A nanobody against beta-hydroxyacyl-ACP dehydratase

The surface our nanobody covers is made of a strand near the start of the target chain, a neighboring helix, and the loops that follow each. It belongs to beta-hydroxyacyl-ACP dehydratase from Dysosmobacter sp. Every structure and binding outcome we discuss is computed, and none has been measured.

Here is the target: MLLIDEVNELIPGQRITATFWVDPAREIFKGHCPGAPVLPGVYTMEATAQATDLVLMTKPAYADKVPLFLGINNVKFRKKILPGDTLEIHAELLSERAKKAIATCKCAVYTAGDLAAETGVTIAMR

And here is the starting nanobody: EVQLQASGGGFVQPGGSLRLSCAASGYTIKNSLIGWFRQAPGKEREFVSAILDVGGTLTYYADSVKGRFTISRDNSKNTVYLQMNSLRAEDTATYYCAPAALKLGTFTESDYDYWGQGTQVTVSS

The two are predicted to dock like this:
Amino acid sequence: MLLIDEVNELIPGQRITATFWVDPAREIFKGHCPGAPVLPGVYTMEATAQATDLVLMTKPAYADKVPLFLGINNVKFRKKILPGDTLEIHAELLSERAKKAIATCKCAVYTAGDLAAETGVTIAMR
Amino acid sequence: EVQLQASGGGFVQPGGSLRLSCAASGYTIKNSLIGWFRQAPGKEREFVSAILDVGGTLTYYADSVKGRFTISRDNSKNTVYLQMNSLRAEDTATYYCAPAALKLGTFTESDYDYWGQGTQVTVSS
């Protein structure tokens, strides 16, 4: 599992900017076919989900709740992510149904200033 | 009602140590960004330290306290601690704990106003 290495902005219930270094020594790059070591998109999506979790879990109203991943939508991969890249992950609250504790964040992932991925992540706090 | 209550202050000589506690009531703090802030008379409130769990624990310190203060969390007691070592006269202040936000490289209290009264730390010979 890849973990967020640094948090650069966090406004609970609103948005987060976090940094994720794609360490070339990670186990996910061992055993890959020669000539094409890229970060699989599922790991990028997991990182956006972790960022979304932090936007929601840091709200005091949700502090005693556990995030339940409901879905990812509108996924776009725009740039390959390679070992050694540093990801800047943005998640911003787009909508919230507070009585049902369901929220959707708009997420974007950048490398070296270029947009590499974007998605919507929906989480229920239970 | 949700509150974060700081305690453990007191009078101490320079070079001494104190451990502050931040006990939460009405909410579980394990997933929150919790910050310690302090305010000396006539000065603006300033950031001291913060803690956040992100699969591992991230800790943050103001430059003036790095190497002397250690922040920690005990989730079984719903409490955050600030161990203050090698205290100096300039550490004299009222200390508060609060849910924090990190905006543009600066820690502030979050928009959620859950702090209680602070605890006084006085460092003098």
């Amino acid at each position: 599992m890849l973990l967020i290495d640094e948090v650069n902005e966090l406004i609970p219930g609103q948005r987060i900017t976090a940094t994720f270094w794609v360490d070339p020594a990670r186990e996910i790059f061992k055993g890959h076919c020669p000539g094409a070591p890229v970060l699989p998109g599922v790991y990028t999506m997991e990182a956006t989900a972790q960022a979304t979790d932090l936007v929601l879990m840091t709200k005091p109203a949700y502090a005693d709740k556990v995030p339940l991943f409901l879905g990812i939508n509108n996924v776009k991969f725009r740039k390959k992510i390679l070992p050694g890249d540093t990801l800047e992950i943005h998640a911003e609250l787009l909508s919230e149904r507070a009585k049902k504790a369901i929220a959707t964040c708009k997420c974007a992932v950048y490398t070296a200033g270029d947009l590499a991925a974007e998605t919507g992540v929906t989480i229920a706090m239970r | 009602e949700v509150q974060l209550q700081a305690s453990g202050g007191g009078f101490v000589q320079p070079g001494g140590s104190l451990r502050l506690s931040c006990a939460a009531s009405g909410y579980t703090i394990k997933n929150s960004l919790i910050g310690w802030f302090r305010q000396a008379p006539g000065k603006e409130r300033e950031f001291v330290s913060a803690i956040l769990d992100v699969g591992g624990t991230l800790t943050y310190y103001a430059d003036s306290v790095k190497g002397r203060f250690t922040i920690s969390r005990d989730n079984s007691k719903n409490t955050v601690y600030l161990q203050m070592n090698s205290l100096r006269a300039e550490d004299t202040a009222t200390y508060y704990c609060a849910p924090a936000a990190l905006k543009l490289g600066t820690f502030t209290e979050s928009d959620y106003d859950y702090w209680g009264q602070g605890t006084q730390v006085t460092v003098s010979s």

Numbering runs sequentially along each chain. The binder's CDR1 loop lies mainly against target Met57, Pro60, Ala63 and Asp64. CDR2 and CDR3 share the strand from target Glu6 to Ile11, and CDR3 also reaches Pro60. All edits are to the binder, and each mutant is built on the best so far, which we call the working design.

We begin with Leu102→Val in CDR3. The leucine rests on target Asn8 and Glu9, and its backbone hydrogen-bonds to that of Leu10. Following this edit, the target is predicted to be bound worse than by the working design. Valine keeps the backbone bond but shifts toward Glu9 and Leu10, and CDR2 contacts rearrange. The shorter side chain probably covers the strand less well.

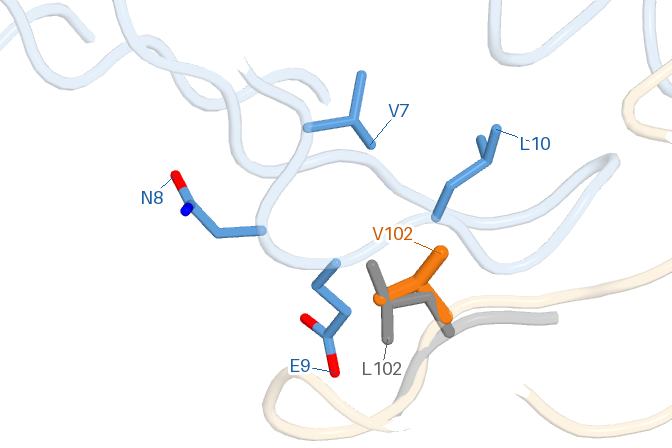
Leu102→Val beside target Val7 to Leu10, with the old side chain gray, the new one orange and target residues blue. Only one of the repeated predictions is pictured each time, with dashes for its possible hydrogen bonds; the text goes by what most predictions agree on, which may be fewer bonds.

Next comes Leu33→Ser + Tyr112→Asp, where the leucine touches target Leu10 and the tyrosine Pro60. Against the working design, this pair likely loses on predicted binding, and heavily. No reliable pose emerges. Making both hydrophobic contacts polar may be the cause, but we cannot separate the edits.

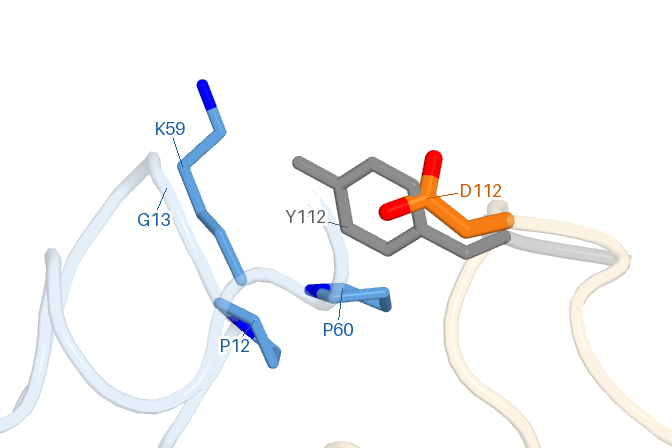
Tyr112→Asp, with target Pro12, Lys59 and Pro60.

In Leu52→Ile + Leu104→Asn, the first leucine lies against target Val7 and Leu10, while the second only grazes Glu9. When we examine computed binding, the result is a gain over the working design. Ile52 just brushes target Leu10 and Thr58, and Asn104 stays peripheral. Elsewhere, binder Tyr112 reaches target Lys59, and binder Lys103 nears the like charge of target Arg15. These contacts don't readily explain the gain. Both edits are carried forward.

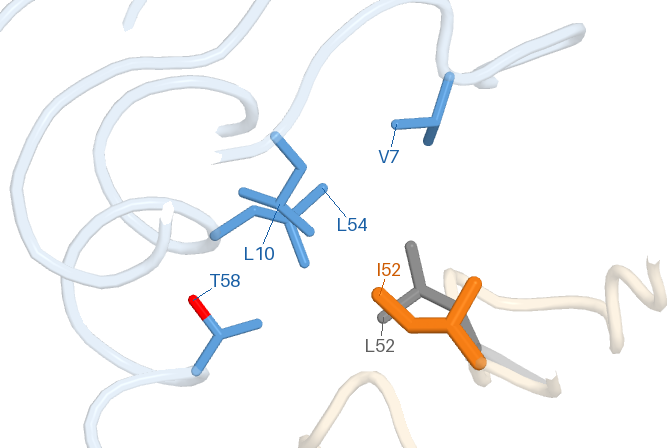
Leu52→Ile among target Val7, Leu10, Leu54 and Thr58.

Now to CDR1, with Tyr27→Thr + Asn31→Gly. The tyrosine covers target Pro60 and Ala63; the asparagine touches Met57 and hydrogen-bonds to the Ala63 backbone. Predicted binding strength seems far lower than for the working design. Both smaller residues only skim the target, so the loop has probably lost much of its grip.

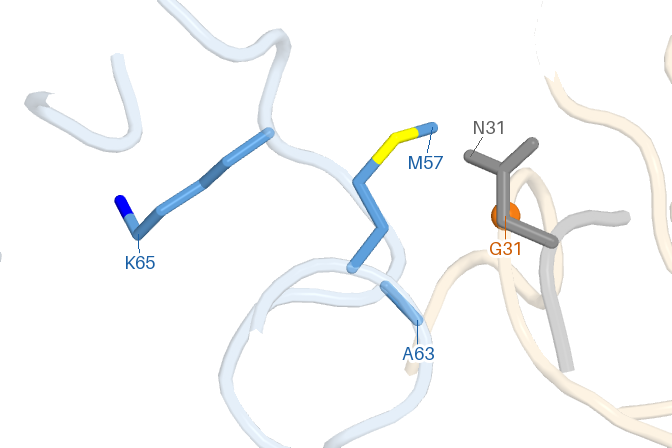
Asn31→Gly near target Met57, Ala63 and Lys65.

Tyr27→Glu changes only the ring lying on target Pro60 and Ala63. With the working design as the baseline, it sharply lowers modelled affinity. The glutamate sits near target Asp64, another negative charge. Lost packing and repulsion plausibly both contribute.

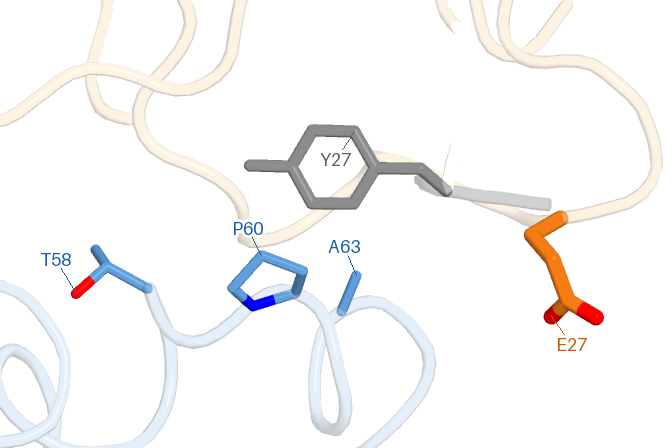
Tyr27→Glu beside target Thr58, Pro60 and Ala63.

Consider Ile52→Gln + Leu102→Met. The isoleucine lightly touches target Leu10 and Thr58, and the leucine lies along Asn8 to Leu10. Following these edits, the target is expected to be bound far worse than by the working design. There is no trustworthy pose to inspect. Glutamine may suit its largely nonpolar surroundings poorly, or flexible methionine may fit the strand badly.

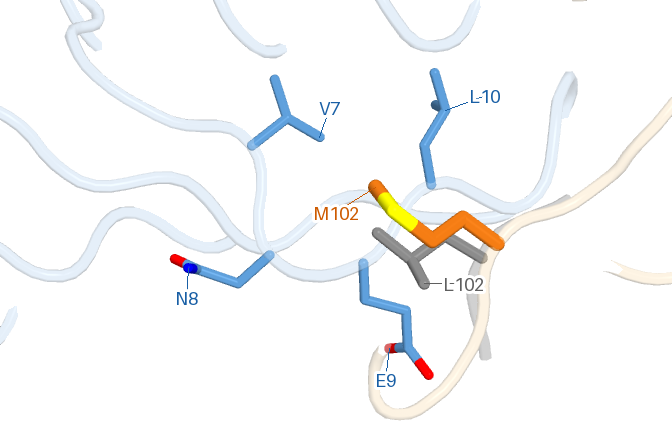
Leu102→Met, with target Val7 to Leu10.

The next mutant is Thr28→Tyr + Asn31→Thr. Binder Thr28 contacts target Ala63 and Asp64, while Asn31 links Met57 and the Ala63 backbone. Against the working design, the prediction is a large loss on binding. Tyr28 keeps the same partners, and Thr31 still touches Met57 but bonds to its backbone instead of Ala63's. That switch, or the added bulk at 28, may unsettle the loop.

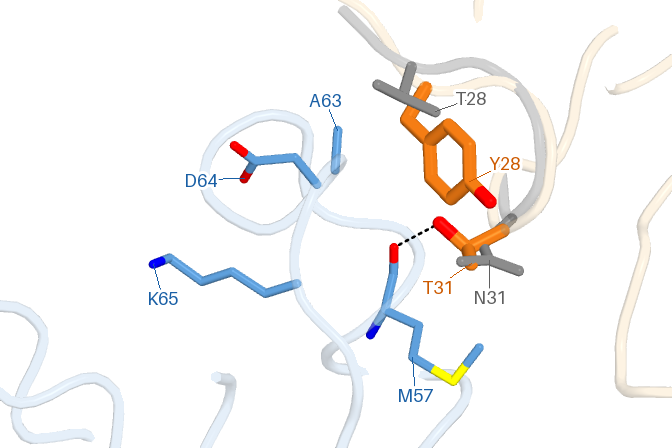
Thr28→Tyr + Asn31→Thr near target Met57, Ala63 and Asp64.

Tyr112→Trp enlarges a ring that now touches target Pro12, Lys59 and Pro60. For computed binding, the result is rough parity with the working design. Tryptophan holds on to Pro60 alone, which suggests that the other contacts add little here. Tyrosine stays.

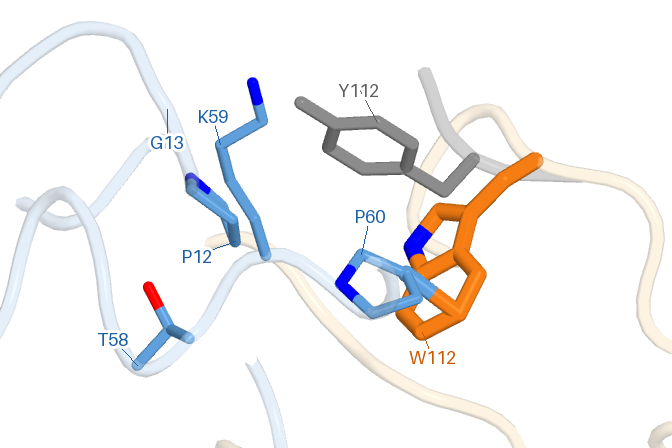
Tyr112→Trp near target Pro12, Lys59 and Pro60.

Take Ala101→Leu + Tyr114→Asp. The alanine grazes target Leu10, Ile11 and Pro12, and the tyrosine leans on Pro60. Modelled binding strength appears much lower than for the working design. Leu101 makes no firmer contact than alanine, and Asp114 has no stable partner. Losing the ring on Pro60 is a plausible cause, though leucine might also crowd its own loop.

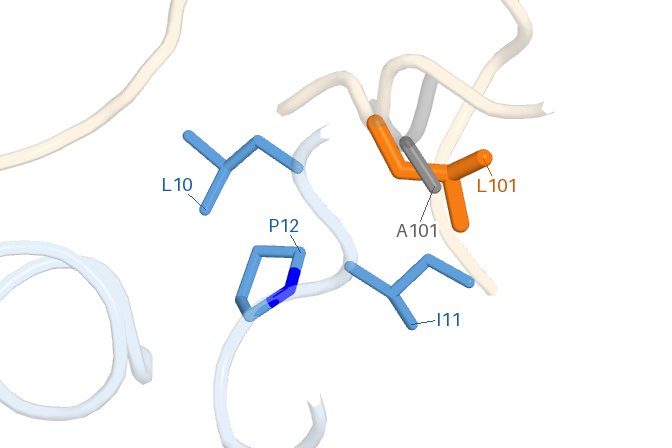
Ala101→Leu beside target Leu10, Ile11 and Pro12.

Leu102→Tyr + Tyr112→Phe alters the leucine on target Asn8 and Glu9 and the tyrosine on Pro12, Lys59 and Pro60. Relative to the working design, it lowers predicted affinity. Both new residues retain those partners, and Tyr102 adds target Val7, but binder Val54 leaves target Ile4 and binder Ser110 leaves Pro12. Perhaps the larger ring at 102 shifts how the binder sits.

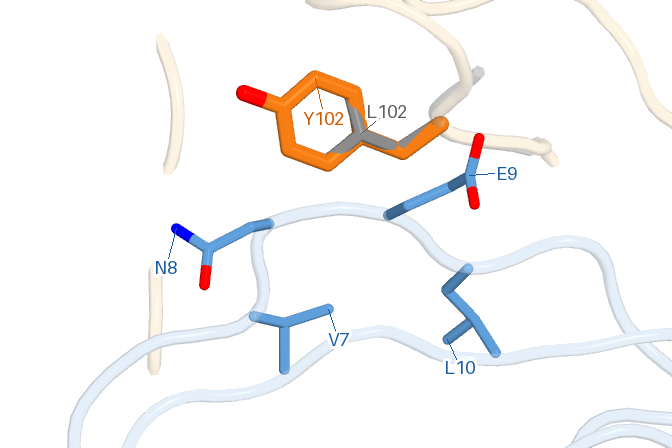
Leu102→Tyr along target Val7 to Leu10.

Asn31→Met replaces the amide that touches target Met57 and bonds to the Ala63 backbone. After this edit, the target is predicted to be bound less well than by the working design. Methionine gives up the hydrogen bond and settles on Pro60 and Ala63, which binder Tyr27 no longer covers. It seems to gain its contacts at a neighbor's expense.

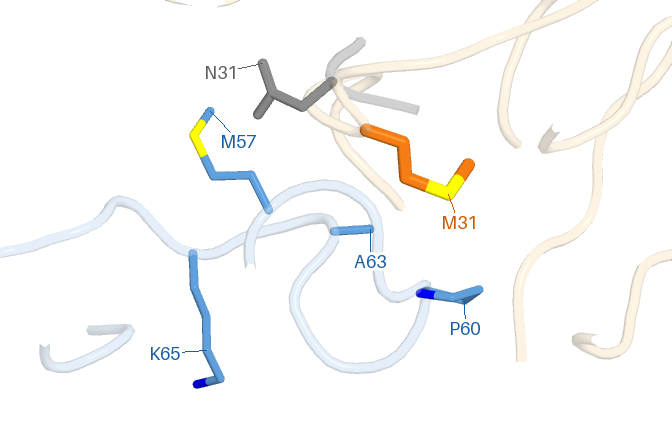
Asn31→Met among target Met57, Pro60 and Ala63.

In Tyr112→Asn + Tyr114→Trp, both tyrosines touch target Pro60, and Tyr112 also meets Pro12 and Lys59. Against the working design, this mutant likely ties on predicted binding. Asn112 makes no lasting contact, while Trp114 stays on Pro60, so a ring at 112 looks dispensable in this setting. Binder Asn31 also loses its bond to Ala63, suggesting that this bond alone is not decisive. Neither edit is kept.

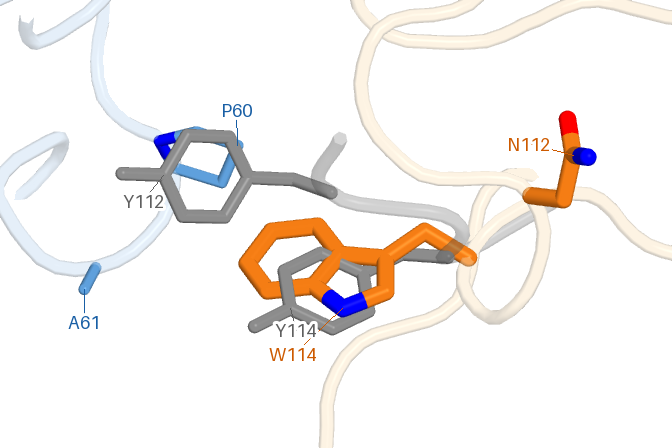
Tyr112→Asn + Tyr114→Trp near target Pro60 and Ala61, with the old binder laid onto the new pose.

Asn31→Val + Leu102→Ser changes the asparagine at target Met57 and Ala63 together with the leucine on Asn8 and Glu9. Turning to computed binding, we find a large loss relative to the working design. Val31 retains only Met57, and Ser102 only the backbone bond to Leu10. Backbone pairing may need side-chain packing to support it, though either edit could be responsible.

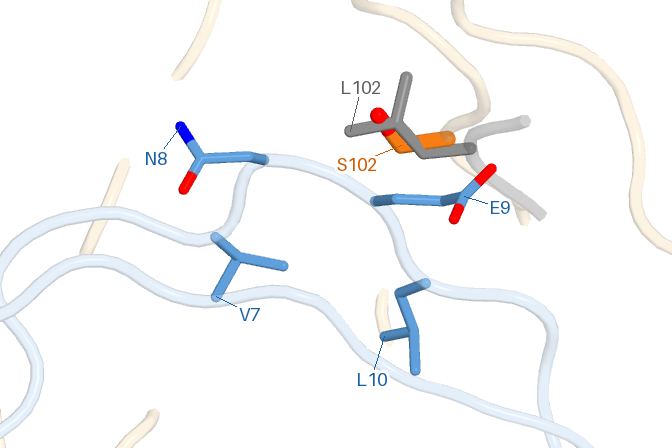
Leu102→Ser beside target Val7 to Leu10.

Ser110→Leu replaces a small polar CDR3 residue resting on target Pro12. Predicted binding strength comes out higher than for the working design. Leucine spans Pro12 and Pro60, while binder Tyr112 releases Pro12 and Lys59. Proline rings offer nonpolar surface, and bridging them with a hydrophobic side chain probably explains the gain. Leu110 joins the working design.

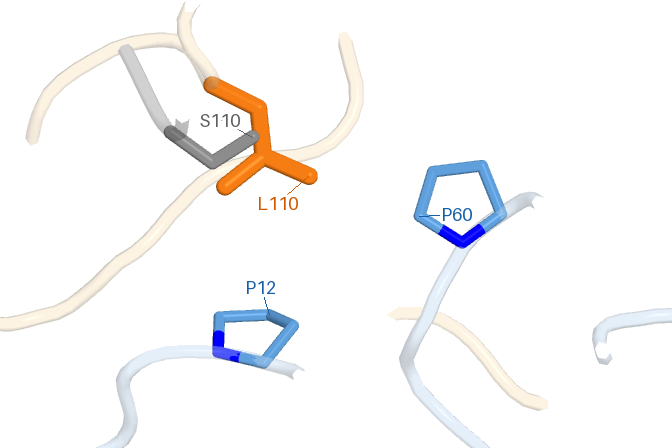
Ser110→Leu with target Pro12 and Pro60.

Gly55→Leu adds a side chain at a CDR2 position with no regular target contact. Taking the working design as the baseline, it greatly lowers expected affinity. The leucine reaches target Leu2, but binder Val54 comes off target Ile4. The loop may depend on the backbone shapes that glycine permits.

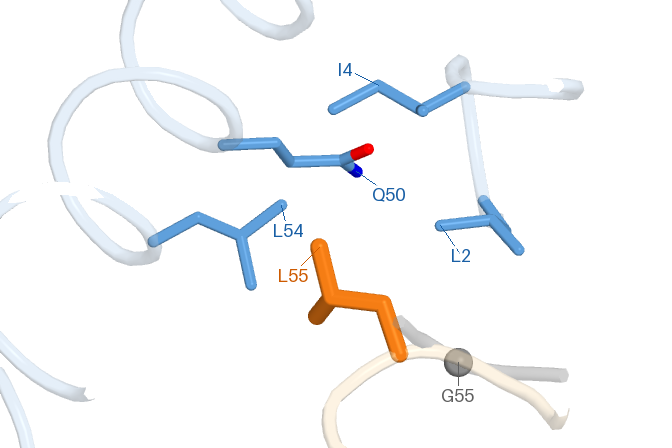
Gly55→Leu near target Leu2, Ile4, Gln50 and Leu54.

Now Leu58→Phe + Lys103→Ser. The leucine contacts target Glu6 and Val7; the lysine lies on Ile11, near positively charged Arg15. Following this pair, the target is predicted to be bound much worse than by the working design. Phe58 spreads across target Ile4 to Val7, and Ser103 keeps Ile11 and hydrogen-bonds to Glu9. Binder Val54 loses Ile4, so the ring may be displacing its own loop.

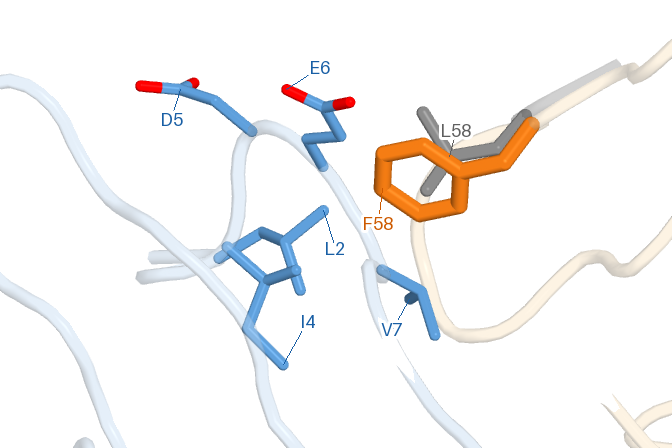
Leu58→Phe beside target Leu2 and Ile4 to Val7.

Lys103→Ser + Glu109→Val changes that same lysine, by target Ile11 and Arg15, and a glutamate with no consistent contact. Here computed binding shows a gain over the working design. Ser103 again touches Ile11 and bonds to Glu9, while Val109 finds no steady partner. Trading repulsion for a hydrogen bond is a plausible reason, although Val109 could help indirectly. This also points to Phe58 as the previous mutant's likely problem. Ser103 and Val109 are both kept.

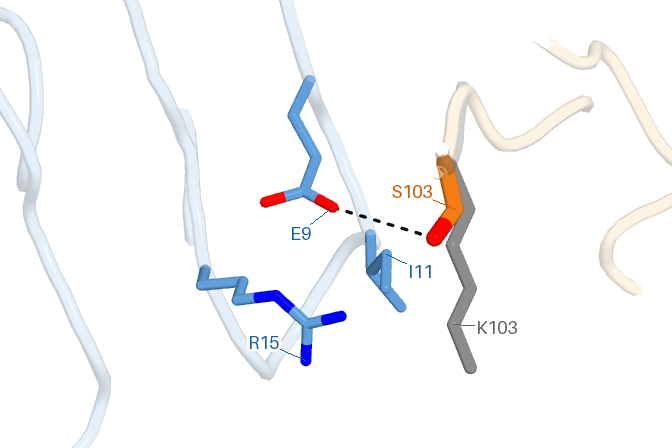
Lys103→Ser among target Glu9, Ile11 and Arg15.

In Thr28→Ser + Ser103→Val, the threonine now hydrogen-bonds to target Asp64, and the serine bonds to Glu9 and touches Ile11. Against the working design, the modelled outcome is roughly a tie. Ser28 rests on target Ala63 and Val103 on Ile11. Both hydrogen bonds vanish at little apparent cost, so removing the positive charge at 103 may matter more than bonding to Glu9. The working design is unchanged.

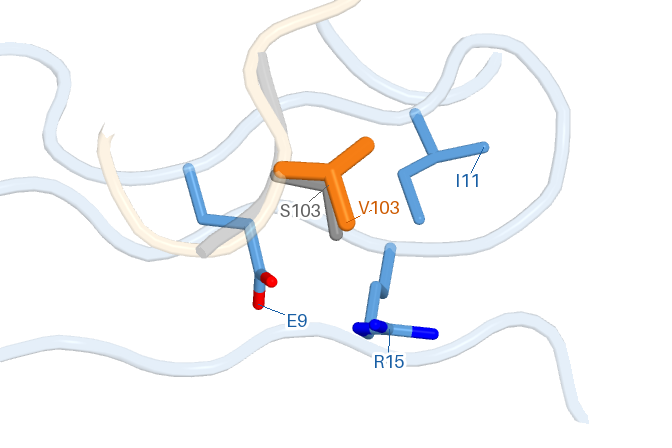
Ser103→Val among target Glu9, Ile11 and Arg15.

The best design overall therefore carries Leu52→Ile + Lys103→Ser + Leu104→Asn + Glu109→Val + Ser110→Leu. It is predicted to bind far better than the starting nanobody, and its interface is modelled with confidence.

Here is its sequence: EVQLQASGGGFVQPGGSLRLSCAASGYTIKNSLIGWFRQAPGKEREFVSAIIDVGGTLTYYADSVKGRFTISRDNSKNTVYLQMNSLRAEDTATYYCAPAALSNGTFTVLDYDYWGQGTQVTVSS

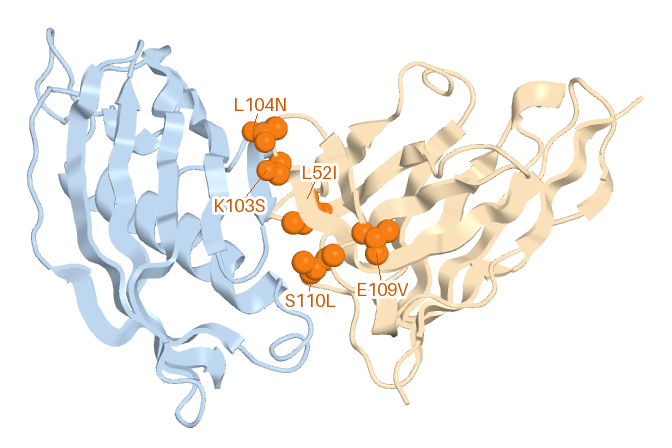
The whole final complex, with the target pale blue, the binder pale orange and side chains that differ from the start as orange spheres.

So what does this target want from a binder? Along its strand, the predictions favor leucine at binder position 102, pairing with the backbone of target Leu10 and covering Asn8 and Glu9. Beside it, they favor a small uncharged residue at 103, on target Ile11. Binder Leu33, Val54 and Leu58 supply further hydrophobic contact. Ile52, Asn104 and Val109 belong to favored pairs, but their individual contributions are unknown.

Around target Pro60, the predictions favor nonpolar cover: tyrosine at binder position 27, probably an aromatic ring at 114, and leucine at 110 reaching across to target Pro12. Asparagine remains the preferred residue at binder position 31, while 112 appears more forgiving.

The predictions argue against acidic residues facing target Pro60 and Asp64, probably against positive charge near target Arg15, and against extra bulk at binder Gly55 and perhaps Leu58. Above all, they favor side chains that fit alongside their neighbors, since several mutants reach more of the target at the edited position and are still expected to bind worse.